Substitutions in a nanobody against acetolactate synthase

The starting design is a 113-residue nanobody modelled against the strands and neighboring loops of acetolactate synthase from Eubacteriales, possibly one domain of it. All structures and binding effects here are computed, not measured.

Target: MIIKQLSVFVENKKGKLGFITEKLAENDVDISALSLADTTDFGVLRLIVDKPDVAYRALMESGVVVRISDVVAVAMDDVPGGVSSALKVLNDKDIGIEYVYACVGKTPGKALMVIKPDELDRAEAELYQAGYGKISPADIYRI

Starting binder: EVQLVESGGGVVQPGGSLRLSCVASRIISKLNMVAWYRQTPGNQRDWLATILSDGLTAYADSVKGRFTVSRDNAKNTVYLQMNSLRPEDTALYYCRDEEREYWGQGTLVTVSS

This is the structural model for those sequences.
Amino acid sequence: MIIKQLSVFVENKKGKLGFITEKLAENDVDISALSLADTTDFGVLRLIVDKPDVAYRALMESGVVVRISDVVAVAMDDVPGGVSSALKVLNDKDIGIEYVYACVGKTPGKALMVIKPDELDRAEAELYQAGYGKISPADIYRI
Amino acid sequence: EVQLVESGGGVVQPGGSLRLSCVASRIISKLNMVAWYRQTPGNQRDWLATILSDGLTAYADSVKGRFTVSRDNAKNTVYLQMNSLRPEDTALYYCRDEEREYWGQGTLVTVSS
Repeated sequence: MIIKQLSVFVENKKGKLGFITEKLAENDVDISALSLADTTDFGVLRLIVDKPDVAYRALMESGVVVRISDVVAVAMDDVPGGVSSALKVLNDKDIGIEYVYACVGKTPGKALMVIKPDELDRAEAELYQAGYGKISPADIYRI
Repeated sequence: EVQLVESGGGVVQPGGSLRLSCVASRIISKLNMVAWYRQTPGNQRDWLATILSDGLTAYADSVKGRFTVSRDNAKNTVYLQMNSLRPEDTALYYCRDEEREYWGQGTLVTVSS
């Protein structure tokens, strides 16, 4: 499933993550998954939220550097090797992977994996054909 | 061996412009998160600007409005456009692949009359 991700630049890490999460909560935005790519001088917070357009506007209006991009979401059995098996599908087809992160999914016994592939539509199609096409919004978002 | 190569440094007058390039070696298939830094003698490297593969850009206050970071994904290249240069911009400029933690060799920018 192709879904929206927020990429949020975090220049001063002290208190900045708290500000971002508080701003999202004030706007009734639910966070399904997050990943922080942290460096010495800045960070990039990647978020999956139920209301990406609301989140984008709220953060942008608060002076936060933020962008929306498309990513692939897959839901799989929360068992050892589940993430490795999905990534193997893409590797076997020579589809590059920029990054991946996983979390506990909304559906009991399933994990949520978020993938940014080099070829978005091709990656989604290959994962679907390999049996990862059984995903719904309820696996990702609080409905 | 992974290498990043900066180029485009040189001598320029105050108020002038330069464009720096950061090119990844063929070992790095894609530059996902690249930042520019500069260093003056006796000081630590200062962060200047960051660009992600999805086009997100951010700048340090010291260069905001004068410097622009951009990328050409087809060439696996990141650029730093430096305008309205000042003598205090004189430094060794580096690019870094932030995810792989690779540094370039640096390119010298001198701003003097």

Numbering runs sequentially along each chain, without an antibody scheme. Binder Met33, Ala35, Trp47 and Thr50 gather around target Phe42, while CDR2 covers target Ser7, Phe9, Val44, Val65 and Arg67. CDR1 meets an acidic patch, target Glu98 and Asp118, and framework Tyr37 hydrogen-bonds to target Asp41. This design is the first baseline, and each round builds on the best so far.

Round 1 makes K30Y and T50W. Binder Lys30 forms salt bridges with target Glu98 and Asp118, and Thr50 rests on target Phe42. The result is a far weaker predicted hit than the baseline. No reliable pose emerges. Lost charge pairing or a bulky ring crowding Phe42 could be responsible.

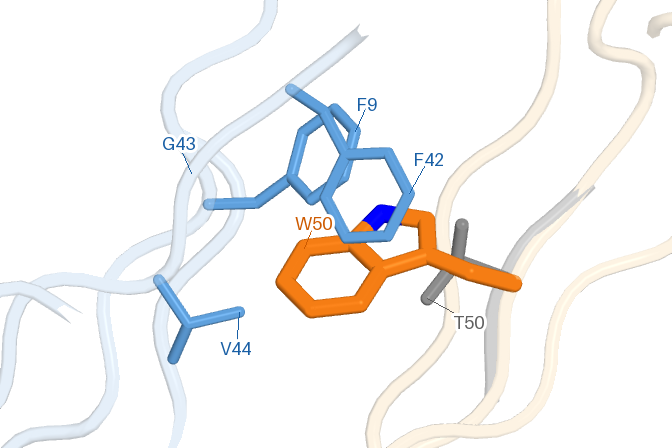
T50W overlaid on the baseline pose, with the old side chain gray, the new one orange, and target Phe9, Phe42 and Val44 blue. These views use one predicted model apiece and draw its polar contacts as dashes; the text goes by what most predictions agree on, which may be fewer bonds.

Round 2 brings T50I and L56I. Binder Thr50 touches target Phe42, and Leu56 lies across target Ser7, Phe9, Val65 and Arg67. The pair badly hurts predicted binding. Ile50 adds target Phe9, Ile56 trades target Ser7 and Arg67 for Val8, and binder Gly55 gains a backbone hydrogen bond to Arg67. These contacts do not explain so large a drop.

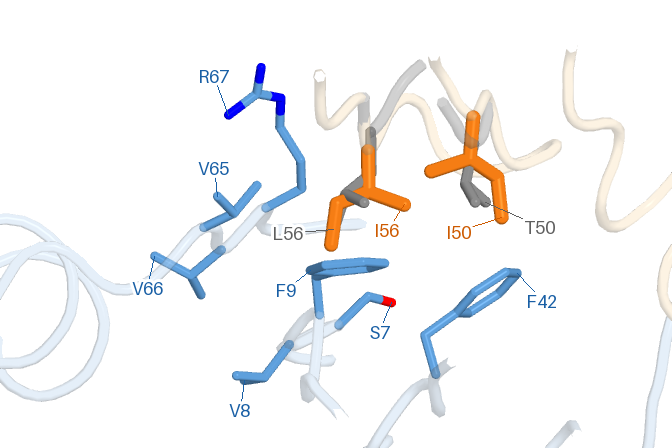
T50I and L56I with target Ser7, Val8, Phe9, Phe42, Val65 and Arg67.

Round 3 shortens two CDR2 leucines with L52V and L56V. Leu52 sits on target Val44, and Leu56 on the patch around target Phe9. The variant is expected to be less able to bind. Val52 only grazes the target, and Val56 loses target Val65. Binder Asp54 gives up its backbone bond to target Arg67 and engages target Arg46 and Tyr99, suggesting an unfavorable shift of the loop.

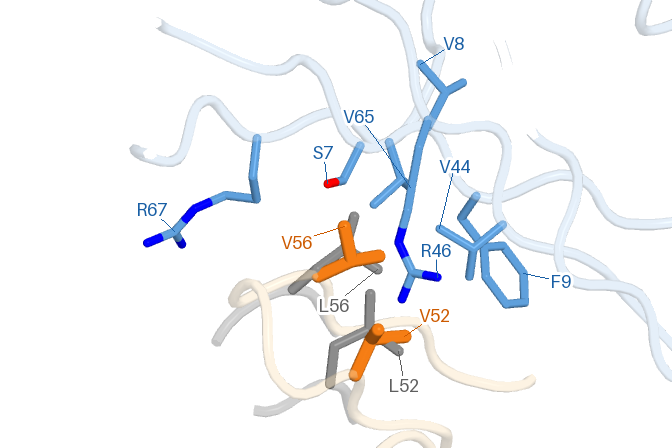
L52V and L56V with target Phe9, Val44, Arg46, Val65 and Arg67.

Round 4 tries S53R and L56R. Binder Ser53 hydrogen-bonds to target Glu98, and Leu56 has target Arg67 among its neighbors. As far as modelled binding goes, the pair is very detrimental. The binder cannot be placed with confidence, perhaps because Arg56 brings positive charge onto a largely nonpolar patch beside another arginine.

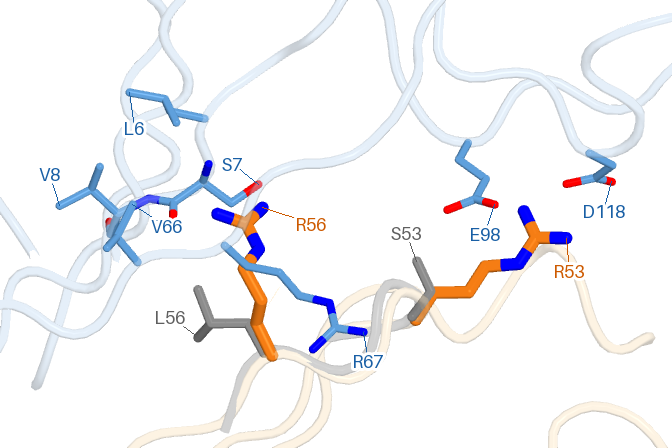
S53R and L56R overlaid on the baseline pose, with target Ser7, Arg67, Glu98 and Asp118.

Round 5 combines L52V and D54Y. Binder Leu52 contacts target Val44, while Asp54 hydrogen-bonds to target Ser7 and has a backbone bond to target Arg67. This binder is computed to be a much weaker hit. Its placement is uncertain. Replacing a short polar anchor with a ring is a plausible cause, though L52V may contribute.

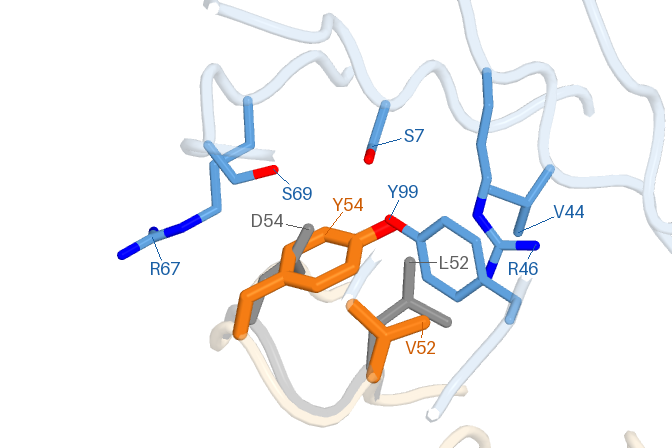
L52V and D54Y overlaid on the baseline pose, with target Ser7, Val44, Arg46 and Arg67.

Round 6 turns to T50Y and G55W. Binder Thr50 leans on target Phe42, and Gly55 just brushes target Arg67. Predicted binding suffers heavily, and the starting design remains the baseline. No dependable complex results, possibly because there is too little room for two rigid rings.

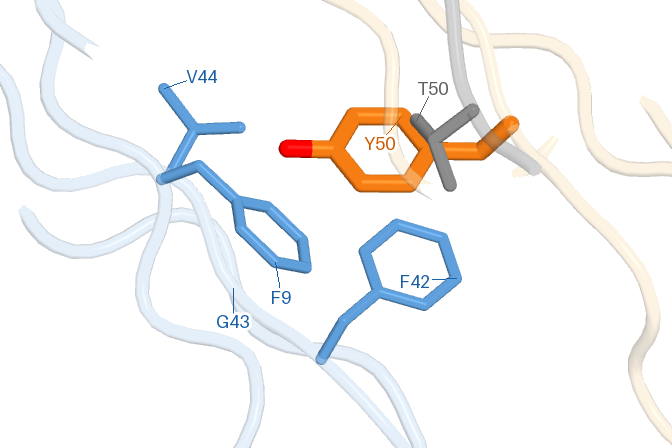
T50Y with target Phe9, Phe42 and Val44.

Round 7 makes N32Y and A58G. Binder Asn32 touches target Glu98, and Ala58 touches target Phe9. The variant is predicted to be better able to bind and becomes the baseline. Tyr32 spreads over target Ile97, Glu98 and Asp118, hydrogen-bonding to the last. Gly58 hardly reaches Phe9, but binder Thr50 now does. The tyrosine's broader contact may outweigh the lost salt bridge from binder Lys30 to target Glu98, although neither substitution is tested alone.

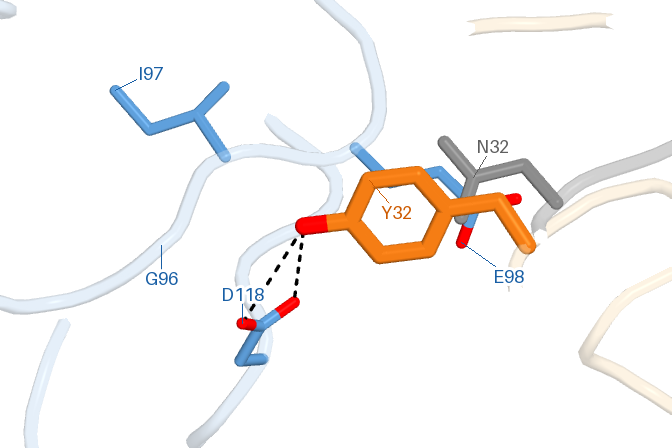
N32Y with target Gly96, Ile97, Glu98 and Asp118.

Round 8 tries S29D and S53N. Binder Ser29 skims target Asp118, and Ser53 hydrogen-bonds to target Glu98. For predicted binding the pair is about neutral, so the baseline stands. Asp29 makes no lasting contact, and Asn53 keeps the hydrogen bond. Elsewhere, new polar contacts, including a salt bridge from binder Lys30 to target Asp118, seem to offset lost packing on target Ile97 and Val44.

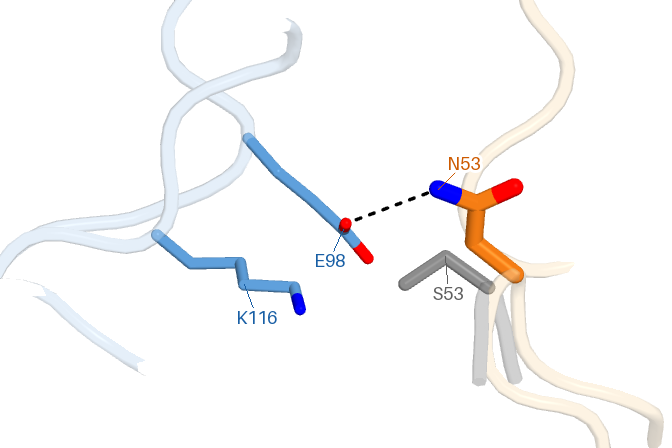
S53N with target Glu98 and Lys116.

Round 9 pairs D54F with G58L. Binder Asp54 holds target Ser7 and Arg67, while Gly58 sits at the edge of target Phe9. The modelled hit is far weaker than the baseline. No convincing pose is found. Phenylalanine cannot supply a side-chain hydrogen bond, and leucine may crowd Phe9.

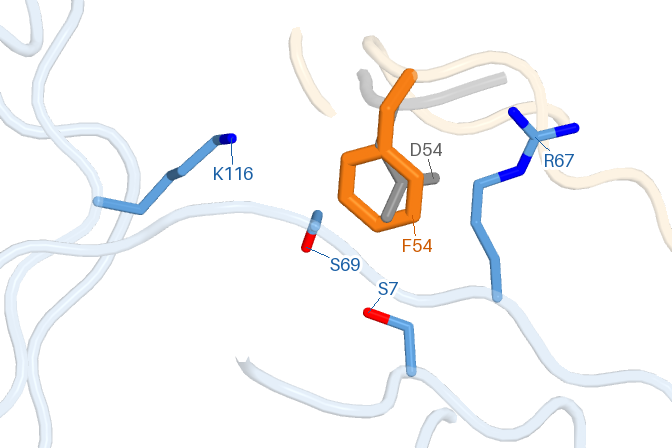
D54F overlaid on the baseline pose, with target Ser7, Arg67, Ser69 and Lys116.

Round 10 takes up Y32K and L56D. Binder Tyr32 covers target Ile97, Glu98 and Asp118, and Leu56 now spans target Ser7, Val8 and Val65 through Arg67. The substitutions sharply reduce predicted binding. The pose is unresolved. Both new charges have opposite charges nearby, but that probably cannot repay losing the ring and burying a carboxylate against valines.

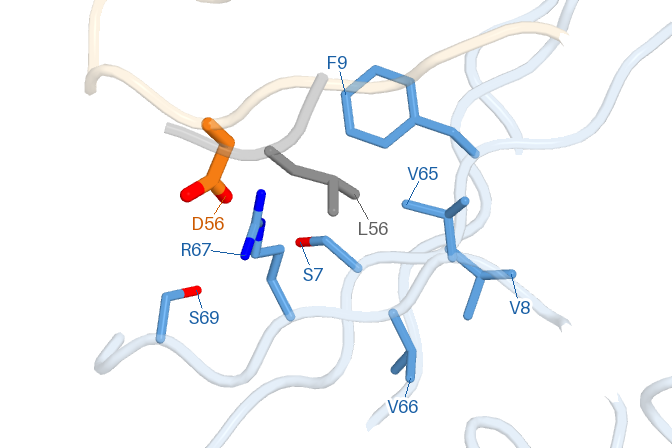
L56D with target Ser7, Val8, Phe9, Val65, Val66 and Arg67.

Round 11 changes CDR3 with E98V and E99D. Binder Glu98 rests on target Phe42, while binder Glu99 forms a salt bridge with target Arg46 but lies near the target's own Glu98. The variant is expected to bind better and becomes the baseline. Val98 keeps the Phe42 contact, whereas Asp99 loses the salt bridge and stays near the like charge. Removing an acid from beside an aromatic ring may be the benefit, but the two effects are not separated.

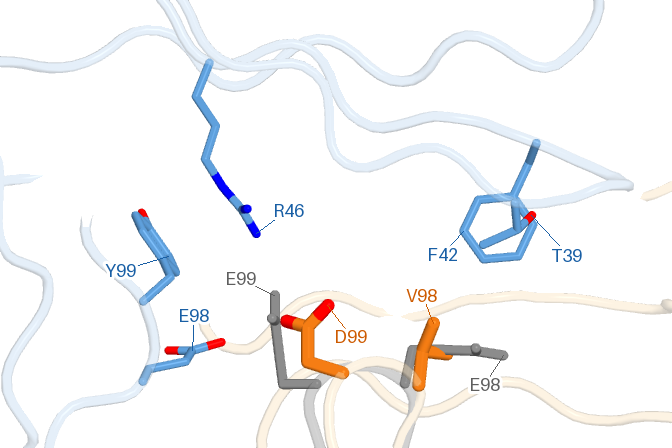
E98V and E99D with target Thr39, Phe42, Arg46, Glu98 and Tyr99.

Round 12 makes L52Q and G55L. Binder Leu52 lies against target Val44, and Gly55 grazes target Arg67. In terms of computed binding the pair is roughly neutral, and it is not kept. Gln52 hydrogen-bonds to target Ser7 and Arg46, Leu55 adds little, and binder Leu56 takes up target Val44. Polar contacts apparently compensate for the leucine's packing.

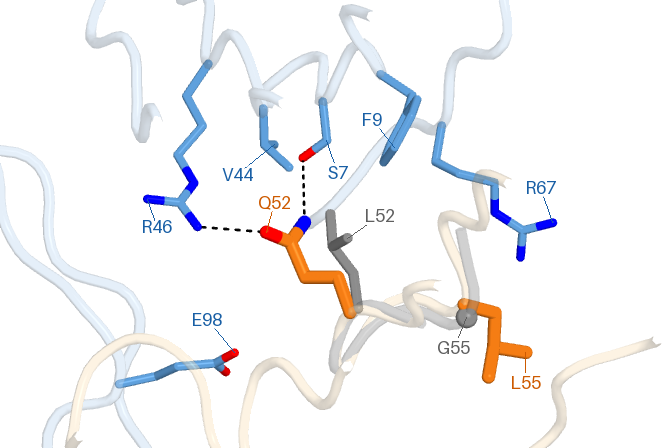
L52Q and G55L with target Ser7, Val44, Arg46 and Arg67.

Round 13 tries T50M and L52G. Binder Thr50 touches target Phe9 and Phe42, and Leu52 touches target Val44. This binder is a stronger predicted hit and becomes the baseline. Met50 meets both phenylalanines, Gly52 has no steady contact, and binder Leu56 extends to Val44 as binder Val98 eases off Phe42. Flexible methionine may fit between the rings while glycine frees space nearby, though the gain can be assigned only to the pair.

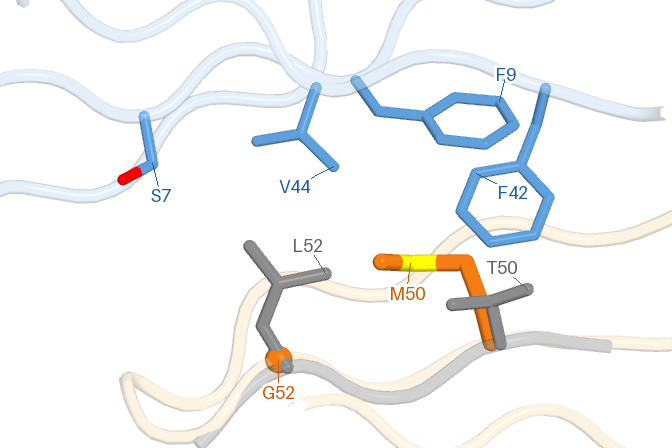
T50M and L52G with target Ser7, Phe9, Phe42 and Val44.

Round 14 brings S53D and V98I. Binder Ser53 hydrogen-bonds to target Glu98, and Val98 lightly touches target Thr39 and Phe42. The pair greatly hurts modelled binding. Asp53 loses the hydrogen bond and puts its negative charge beside target Glu98, Ile98 stays marginal, and binder Ala35 leaves Phe42. Repulsion is the likely cause, since uncharged Asn53 is tolerated in round 8.

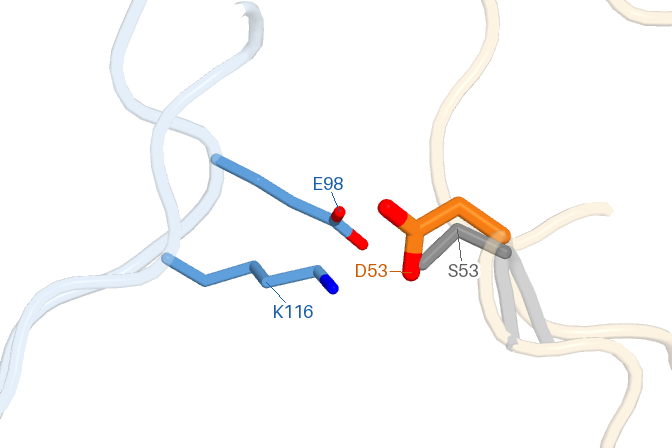
S53D with target Glu98 and Lys116.

Round 15 combines D54E and G58L. Binder Asp54 bonds to target Ser7 and Arg67, and Gly58 scarcely meets target Phe9. The variant is predicted to be far less able to bind. The binder adopts a different pose, with Glu54 reaching target Tyr56 and Met60, and Leu58 on target Phe9 and Val65. Either the longer acid or the added bulk may disrupt the original fit.

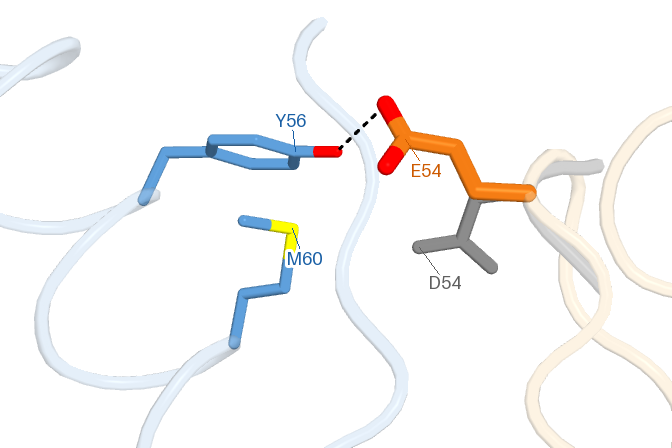
D54E with target Tyr56 and Met60, the baseline binder overlaid on the new pose.

The best design is the one from round 13, carrying N32Y, T50M, L52G, A58G, E98V and E99D. Its predicted binding is far better than that of the start, and its interface is modelled with confidence.

Final binder: EVQLVESGGGVVQPGGSLRLSCVASRIISKLYMVAWYRQTPGNQRDWLAMIGSDGLTGYADSVKGRFTVSRDNAKNTVYLQMNSLRPEDTALYYCRDVDREYWGQGTLVTVSS

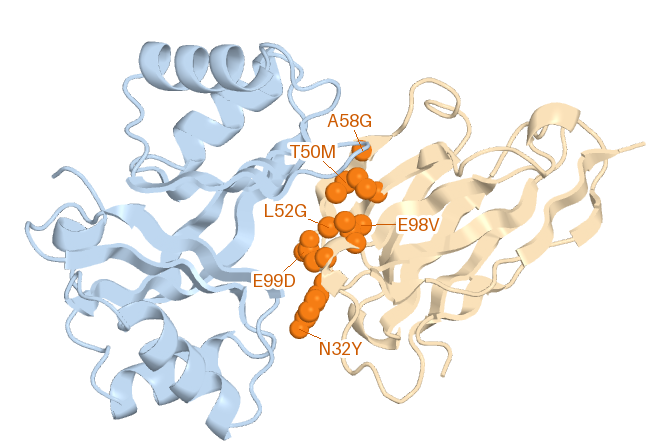
The whole final complex, with the target pale blue, the binder pale orange and the substituted side chains as orange spheres.

The predictions favor a nonpolar cover over target Phe9, Phe42 and Val44, built from binder Met33, Ala35, Trp47, a flexible Met50 and a Leu56 that also spans target Val65 through Arg67. Around it they favor well-placed polar groups: binder Tyr32 and Lys30 at target Asp118, Tyr37 at target Asp41, an uncharged hydrogen-bonding residue at 53 facing target Glu98, and a short Asp54 at target Ser7 and Arg67. Binder positions 52 and 58 can be glycine, and 98 valine, at least alongside their partner substitutions.

They disfavor variants with aromatic rings at binder position 50, an acid at 53, leucine at 58, or any of the replacements tried for Asp54 and Leu56, even conservative ones. Every substitution is made as part of a pair, so these single-position preferences remain inferences.